# Reviewing an antibody Fv against 3-oxoacyl-ACP synthase

A helix-borne glutamate, flanked by hydrophobic side chains, sat at the centre of this site on 3-oxoacyl-ACP synthase from the Bacillus cereus group. Every structure and outcome here came from comparing computed interfaces, and none was measured.

Target, possibly a single domain: MGINELIEEQTKIKRPILTPEEQEIIEKKIIDSYTSESEILLTYFEDGRLLTCYMTVVNMNSLKRSITCTDPYHNKIKINFKDIIHIQ

Starting Fv: VH: QVQLVESGGGVVQPGRSLRLSCAASGFSSFYPHMHWVRQAPGKGLEWVAVIRLLSGIISYIESVKGRFTISRDNSKNTLYLQMNSLRVEDTAVYYCALLGVPRKSIVHNWGQGTLVTVSS VL: DVVMTQSPLSLAVTLGQPASISCRSTQSLVDSDGDTELNWFQQRPGQSPRRLIYKASNRDSGVPDRFSGSESGTDFTLKISRVEAEDVGLYYCMQSLKTPDTFGQGTKVEIK

Co-folded model of the target and the binder:
């Protein structure tokens, strides 16, 4: 394990816990992005880190409580709702 | 085509319980927010409860909190309203509703309603 | 809770003439994205409600263009440009910005 890998492992965080009010705001913004095909700036938790990317929501799965987004380069990413922390 | 069919209404005495069902058909894995709305005979519409699409957060009107429970069976496309400690003022036609927007197949639809009568 | 007040509560209109229904909210219905969360519903006699207007001014799918919605601050208006026999029934405004969602009292539209 290199020094850079050890430093990265020591800087990982736990998944943030959101209030119901925060989750309702995020849910509304996701649905609005899906319906209007509008780009949003989405922050999500992955592997102990927060990542922030411009995304457009292209699908929702209410049974699995997840979304599918595209980034500006047309890559698809699936994100669980519980991992979405903030939307600007 | 999306269809909603309510069932489980009937005549009961105050203090008793009923369980309403809303069978949803015509969509696959995507459900908008699912609502219960009621209408007392000869009166206006009153929103009762919602279970939300992604968050799963449930909200109720104050007059039914602690007595009514909304739930959804993920395997059967079925919405439920468990109504305990029923009161005369709960007498109404109960509608199941999907309150979405008309873009990208997000559905807006209402069922035909099921009558609940609470009387002694 | 947000209170929605409709007027008139009853409206008799001559066939082919315009009708106007007002709804007032006790607070702004504009969300953080600038959308107004105000809906209009029609309930024909013996039927379930159907939505006519969403986000204050957008007609739902299949709603005739004689129906239109407008807003000014916390005042909202549903207009029917030429009333037809099939327009008889109850009309409700509803806000969906703040939980619990709340309806106006309803307006009964009749042909005189």
């Amino acid at each position: 394990m290199g020094i850079n890998e050890l430093i990265e492992e020591q800087t990982k965080i736990k998944r943030p816990i959101l209030t119901p009010e925060e989750q309702e705001i995020i849910e509304k913004k996701i649905i609005d992005s899906y319906t209007s095909e509008s780009e949003i700036l989405l922050t999500y938790f992955e592997d102990g880190r927060l990542l922030t990317c411009y995304m457009t929501v292209v699908n929702m799965n209410s049974l699995k409580r997840s979304i599918t987004c595209t980034d500006p380069y047309h890559n698809k990413i699936k994100i669980n709702f519980k991992d979405i922390i903030h939307i600007q | 085509q999306v269809q909603l069919v309510e069932s489980g209404g009937g005549v009961v005495q105050p203090g008793r319980s009923l369980r309403l069902s809303c069978a949803a058909s015509g969509f696959s894995s995507f459900y908008p927010h699912m609502h219960w709305v009621r209408q007392a005979p000869g009166k206006g519409l009153e929103w009762v409860a919602v279970i939300r699409l992604l968050s799963g957060i449930i909200s109720y009107i104050e007059s039914v909190k602690g007595r009514f429970t909304i739930s959804r069976d993920n395997s059967k496309n079925t919405l439920y309203l468990q109504m305990n400690s029923l009161r005369v003022e709960d007498t109404a036609v109960y509608y199941c509703a999907l309150l979405g927007v008309p873009r990208k197949s997000i559905v807006h639809n209402w069922g035909q309603g099921t009558l609940v009568t609470v009387s002694s | 809770d947000v209170v929605m007040t409709q007027s008139p509560l009853s409206l008799a209109v001559t066939l082919g003439q315009p009708a106007s229904i007002s709804c007032r909210s006790t607070q702004s219905l504009v969300d953080s994205d600038g959308d107004t969360e105000l809906n209009w519903f029609q309930q024909r006699p013996g039927q379930s409600p159907r939505r006519l207007i969403y986000k204050a001014s957008n007609r739902d799918s299949g709603v005739p263009d004689r129906f239109s919605g407008s807003e000014s601050g916390t005042d909202f208006t549903l207009k029917i440009s030429r009333v037809e026999a099939e327009d008889v029934g109850l009309y409700y405004c509803m806000q969906s910005l703040k939980t619990p969602d709340t309806f106006g009292q309803g307006t009964k539209v009749e042909i005189k």

Numbering is sequential along each chain. Binder residues are marked VH or VL, and all others belong to the target.

## Candidate 1

Asparagine went in place of VH Tyr31, which touched Ser62 and Leu63, and glutamate in place of VH Ser55, which hydrogen-bonded to Glu27. With both present, predicted binding fell sharply. No reliable pose emerged, possibly because the new carboxylate repelled Glu27.

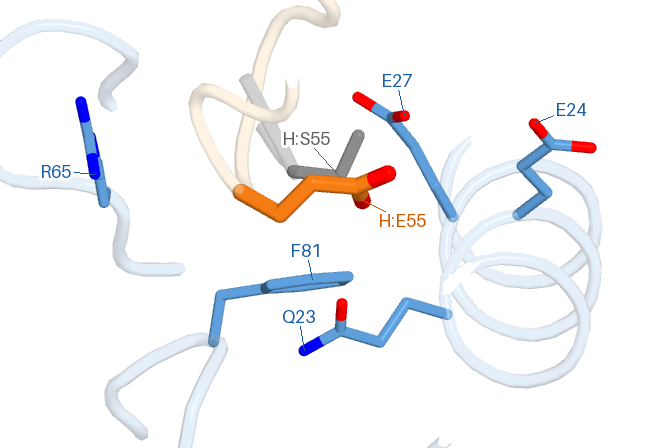
Glutamate (orange) in place of VH Ser55 (gray), with target residues including Glu27 and Phe81 in blue. These views use one predicted model apiece and draw its polar contacts as dashes; the text goes by what most predictions agree on, which may be fewer bonds.

## Candidate 2

This candidate had asparagine in place of VH Phe30, which touched Met60, and threonine in place of both VH Ile57, against Pro20 and Glu24, and VL Asp33, paired with Lys28 but near Asp32. The prediction marked it as probably a better binder, and it became the current lead.

VH Thr57 added a hydrogen bond to Glu24, VL Thr33 rested against Asp32, and VL Glu37 paired with Lys28, while VH Asn30 made little contact. The added bond and reduced repulsion may both have helped.

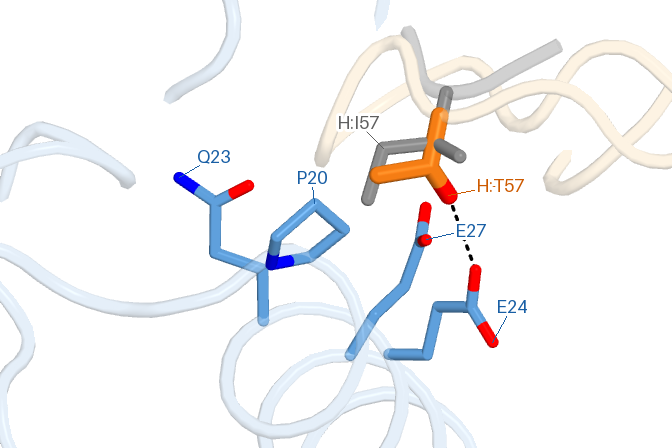
Threonine in place of VH Ile57, beside Pro20 and Glu24.

## Candidate 3

Valine went in place of VH Asn30, which grazed Tyr34, Asn59 and Met60, and lysine in place of VH Ser59, which grazed Glu24. Affinity was estimated to be far below the current lead's. VH Val30 met Met60, but VH Lys59 found no steady partner, and the pose shifted. Neither mutation could be singled out.

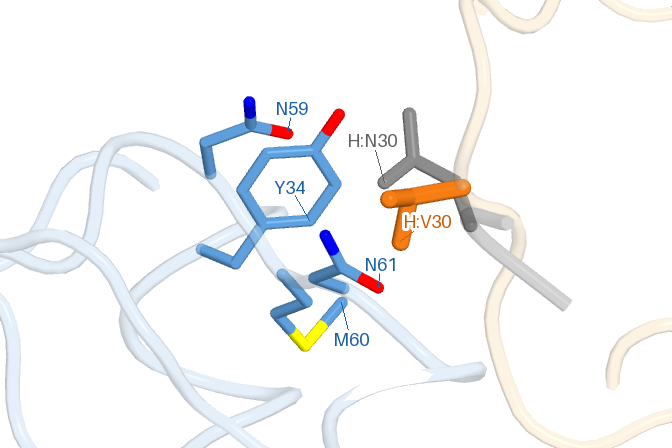
Valine in place of VH Asn30, near Tyr34 and Met60.

## Candidate 4

Aspartate stood in place of VH Ser55, a partner of Glu27, and arginine in place of VH Lys104, which contacted Tyr34 and the target's Glu37. The computed verdict was a large loss. The Fv could not be placed reliably, and an acid facing Glu27 was again a plausible cause.

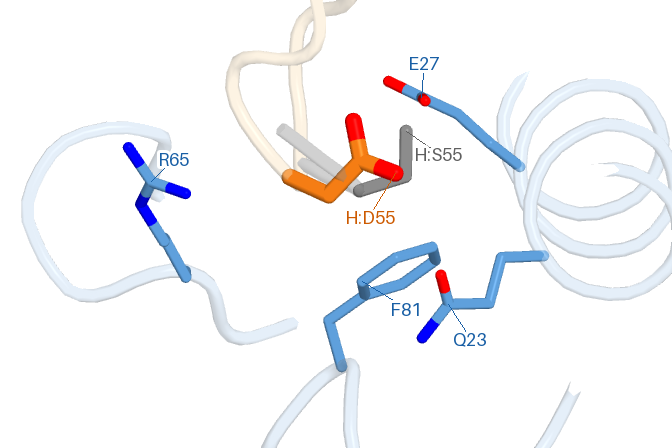
Aspartate in place of VH Ser55, with Gln23, Glu27 and Phe81.

## Candidate 5

Histidine went in place of VH Leu54, nestled among Glu27, Arg65 and Phe81, and serine in place of VH Ile106, which leaned on Tyr34. With these mutations, modelled binding dropped steeply. No dependable pose remained, perhaps because both removed aliphatic packing.

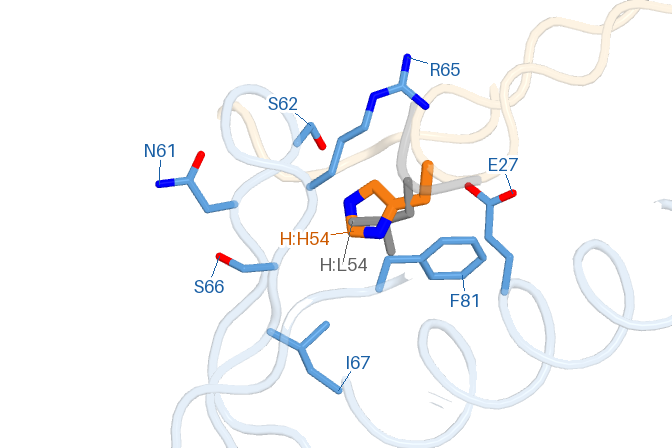
Histidine in place of VH Leu54, with Glu27, Arg65 and Phe81.

## Candidate 6

Aspartate went in place of VH Ser29, whose backbone bonded to Ser62. At two lightly engaged positions, glycine went in place of VH Asn30 and tyrosine in place of VH Ser59. The prediction read: probably a worse binder.

VH Asp29 touched Asn59 instead of Ser62. VH Tyr59 hydrogen-bonded to Glu24 while VH Arg52 lost its salt bridge there, suggesting competition for one carboxylate.

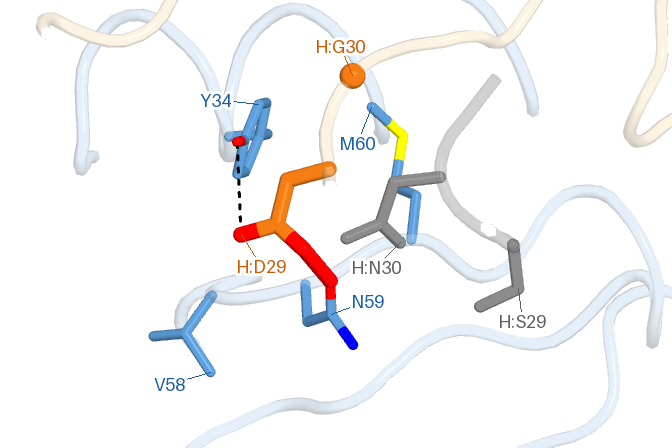
Aspartate and glycine in place of VH Ser29 and VH Asn30 near Asn59 and Met60, with the old binder laid onto the new pose.

## Candidate 7

Phenylalanine stood in place of VH Arg103, which brushed Thr35, and aspartate in place of VL Glu37, which paired with Lys28. Estimated affinity was lower than the current lead's. VH Phe103 lay against Thr35 and the salt bridge survived, so the cost may have come from an accompanying shift in pose.

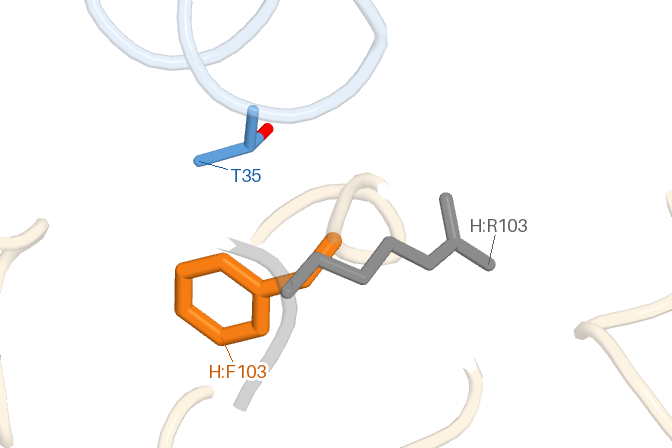
Phenylalanine in place of VH Arg103, beside Thr35.

## Candidate 8

This candidate had glycine in place of VH Ser105, leucine in place of VH Ile106 and proline in place of VH Val107. Only the isoleucine had held a steady contact, with Tyr34. The verdict was a large predicted loss. That contact vanished and the Fv moved, perhaps because glycine and proline reshaped CDR-H3.

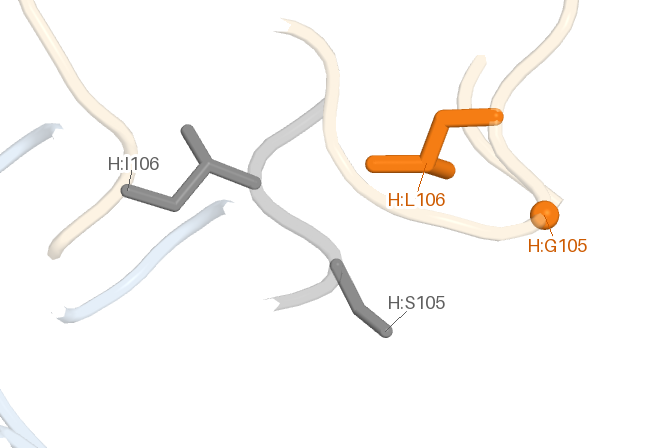
Leucine and glycine in place of VH Ile106 and VH Ser105, with the old binder laid onto the new pose.

## Candidate 9

Asparagine went in place of VH Leu54 and alanine in place of VH Ser55, both partners of Glu27 and Phe81, with methionine in place of VH Val101, which touched Thr35. With all three, predicted binding fell sharply. No trustworthy pose formed, plausibly for want of the leucine's packing and the serine's hydroxyl.

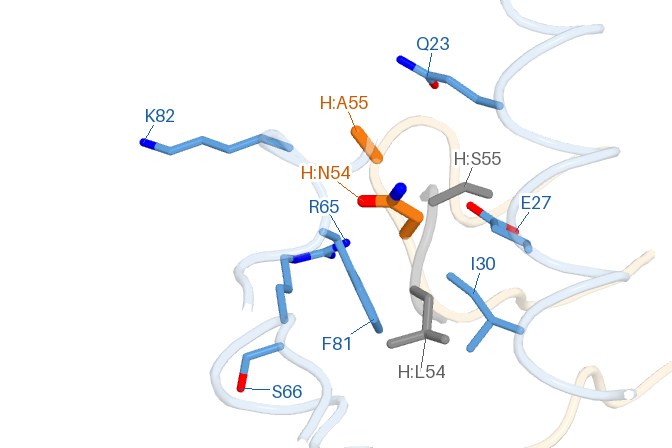
Asparagine and alanine in place of VH Leu54 and VH Ser55, with Glu27 and Phe81.

## Candidate 10

Isoleucine stood in place of VH Tyr31, which now only grazed Ser62, and arginine in place of VH Thr57, which contacted Pro20 and Glu24. The modelling marked this as probably a neutral change, and it was not kept. In a shifted pose, VH Arg57 retained Pro20 and hydrogen-bonded to Gln23, perhaps offsetting the lost bond to Glu24.

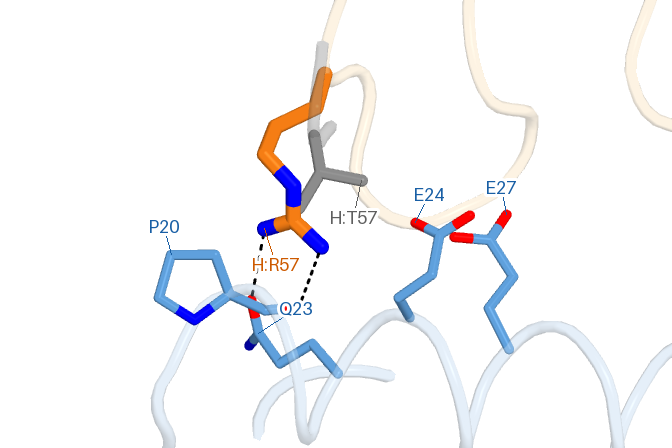
Arginine in place of VH Thr57, near Pro20, Gln23 and Glu24.

## Candidate 11

Threonine went in place of VH Ser29, which contacted Asn61 and Ser62, and glutamine in place of VH Leu54, against Glu27, Arg65 and Phe81. Affinity was estimated to be far lower than the current lead's. The pose was uncertain, as with the other polar replacements of VH Leu54, suggesting a need for hydrophobic packing there.

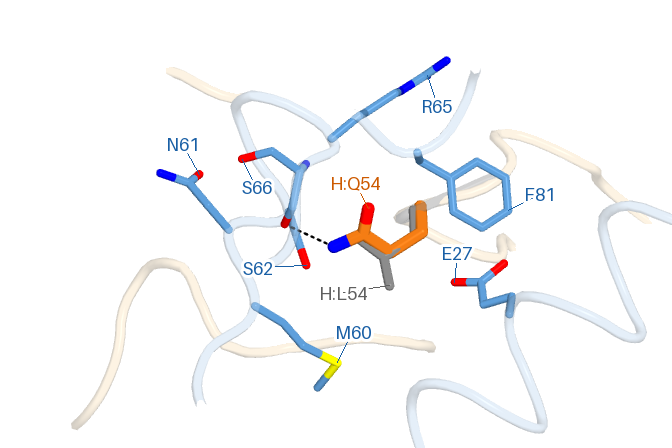
Glutamine in place of VH Leu54, with Glu27, Arg65 and Phe81.

## Candidate 12

Histidine went in place of VH Arg52, salt-bridged to Glu24, with serine in place of VH Tyr31 and isoleucine in place of VH Leu53, both beside Ser62. The computed verdict was neutral, and the current lead stayed.

As the pose moved, VH His52 lay against Glu27, while VH Ile53 touched Met60 and made a backbone hydrogen bond to Glu27. These contacts may have compensated for the salt bridge.

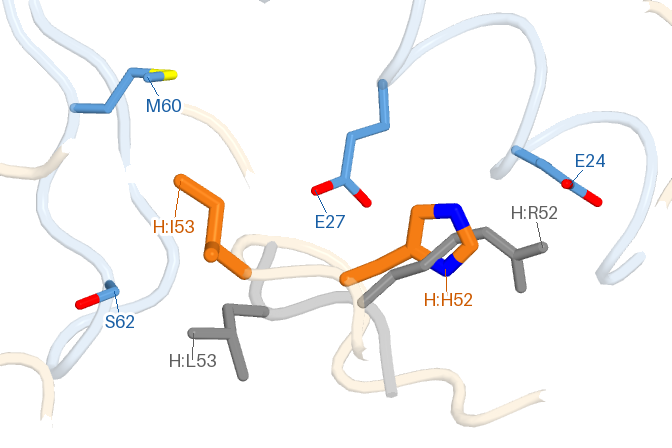
Isoleucine and histidine in place of VH Leu53 and VH Arg52, near Glu24, Glu27 and Met60.

## Candidate 13

Serine stood in place of VH Arg52, the partner of Glu24, and phenylalanine in place of VH Leu53, which rested on Ser62. With this pair, expected binding dropped steeply. No reliable pose emerged. Serine may have been too short to reach the helix, or the ring too bulky.

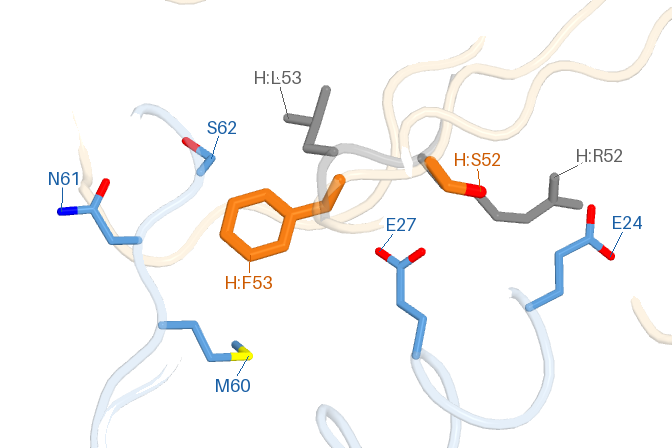
Phenylalanine and serine in place of VH Leu53 and VH Arg52, with Glu24 and Ser62.

## Candidate 14

Isoleucine went in place of both VH Leu53, against Ser62, and VL Glu37, paired with Lys28. The prediction labelled it probably a worse binder. VH Ile53 added contacts with Met60 and Glu27 in a shifted pose, but VL Ile37 held none. Losing the salt bridge to Lys28 probably contributed.

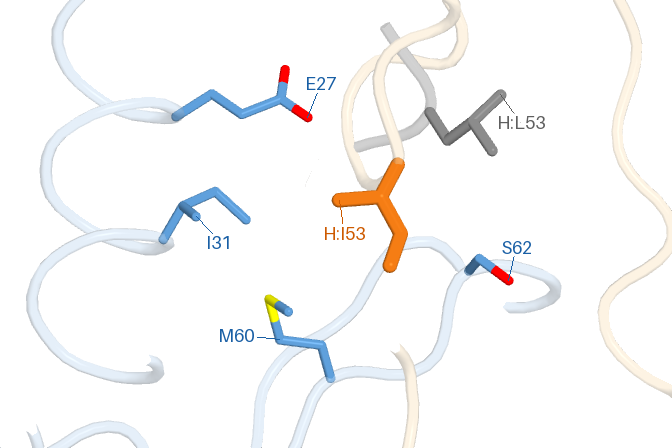
Isoleucine in place of VH Leu53, near Glu27, Met60 and Ser62.

## Candidate 15

Isoleucine in place of VH Leu53, beside Ser62, came with tyrosine in place of VH Ser55, hydrogen-bonded to Glu27. Estimated affinity was below the current lead's.

VH Tyr55 reached Ile26 and bonded to the backbone of Phe81 instead of to Glu27, while VH Leu54 left Arg65. Extra bulk seemed a poor substitute for a small, well-placed hydroxyl.

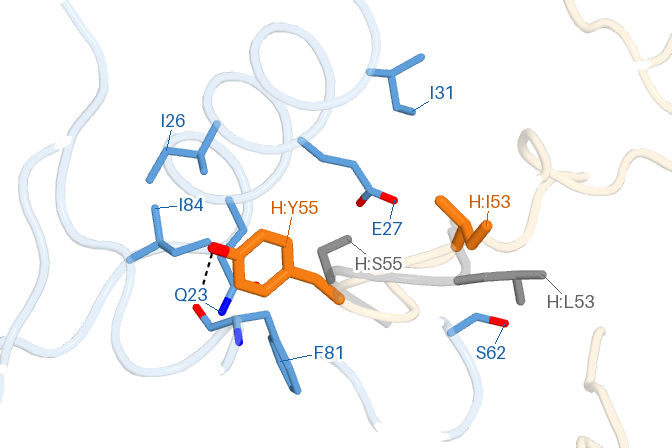
Tyrosine and isoleucine in place of VH Ser55 and VH Leu53, near Glu27, Ser62 and Phe81.

## Candidate 16

Lysine went in place of VH Arg103, which brushed Thr35, and asparagine in place of VL Asp35, which had no steady partner. The verdict was a predicted gain, and both entered the current lead.

Neither added a contact, and VL Thr33 left Asp32, so the contacts did not explain the result. Less negative charge near Asp32 was one possibility.

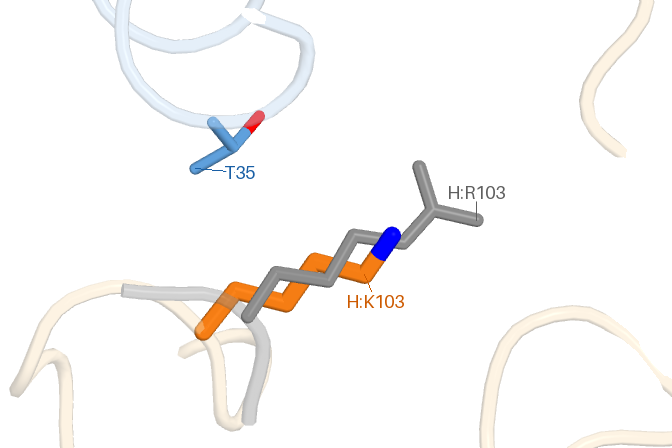
Lysine in place of VH Arg103, beside Thr35.

## Candidate 17

Glycine stood in place of VH Arg52, still paired with Glu24, and valine in place of VH Leu53, against Ser62. With both present, modelled binding fell sharply. VH Val53 added Ile31 and Met60, but the salt bridge to Glu24 disappeared, as did that between VL Asp31 and Lys28. Those losses probably outweighed the new packing.

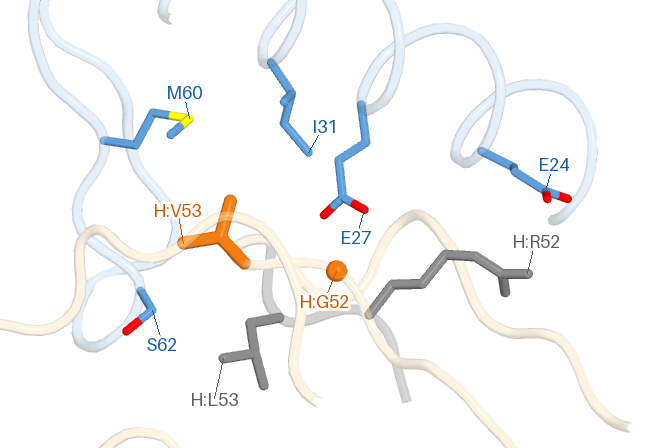
Valine and glycine in place of VH Leu53 and VH Arg52, near Glu24, Ile31 and Met60.

## Candidate 18

Glutamine went in place of both VH His33, which lay against Glu27, and VH Gly56, which grazed Arg65. The prediction marked it as probably a better binder, and both mutations were kept.

VH Gln33 hydrogen-bonded to Glu27 and touched Ile31, while VH Gln56 bonded to Arg65. Together, these long, neutral amides seemed to outweigh CDR-H3's lost packing against Tyr34.

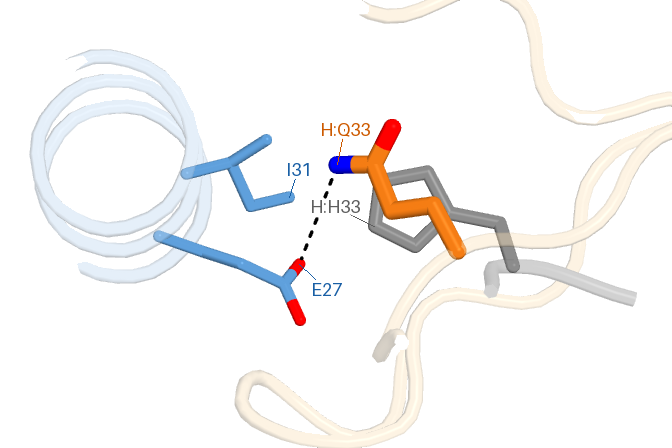
Glutamine in place of VH His33, beside Glu27 and Ile31.

## What the predictions favored

Candidate 18 was the best overall, predicted to bind far better than the start. It combined the mutations of candidates 2, 16 and 18.

Final Fv: VH: QVQLVESGGGVVQPGRSLRLSCAASGFSSNYPQMHWVRQAPGKGLEWVAVIRLLSQTISYIESVKGRFTISRDNSKNTLYLQMNSLRVEDTAVYYCALLGVPKKSIVHNWGQGTLVTVSS VL: DVVMTQSPLSLAVTLGQPASISCRSTQSLVDSTGNTELNWFQQRPGQSPRRLIYKASNRDSGVPDRFSGSESGTDFTLKISRVEAEDVGLYYCMQSLKTPDTFGQGTKVEIK

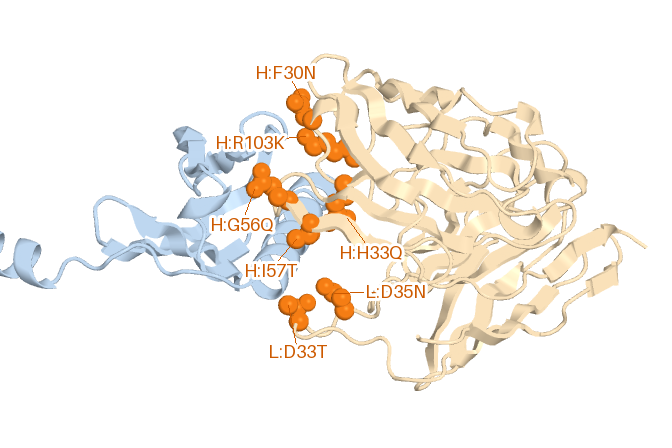
The final complex, with the target pale blue, the binder pale orange and side chains changed from the start as orange spheres.

Mutations always came in groups, so individual preferences remained inferences. The predictions favored an interface built on CDR-H2, with hydrophobic VH Leu54 against Arg65 and Phe81 and small VH Ser55 bonding to Glu27. Around that core, they favored neutral hydrogen-bonding side chains: VH Gln33 for Glu27, VH Gln56 for Arg65 and VH Thr57 for Glu24. Complementary charges completed it, with VH Arg52 facing Glu24, VL Asp31 and VL Glu37 facing Lys28, and VL Lys55 facing Asp32.

They disfavored polar replacements for VH Leu54, any tested replacement for VH Ser55, very small residues in place of VH Arg52, and glycine with proline in CDR-H3. Surplus acid near Asp32 also seemed best avoided.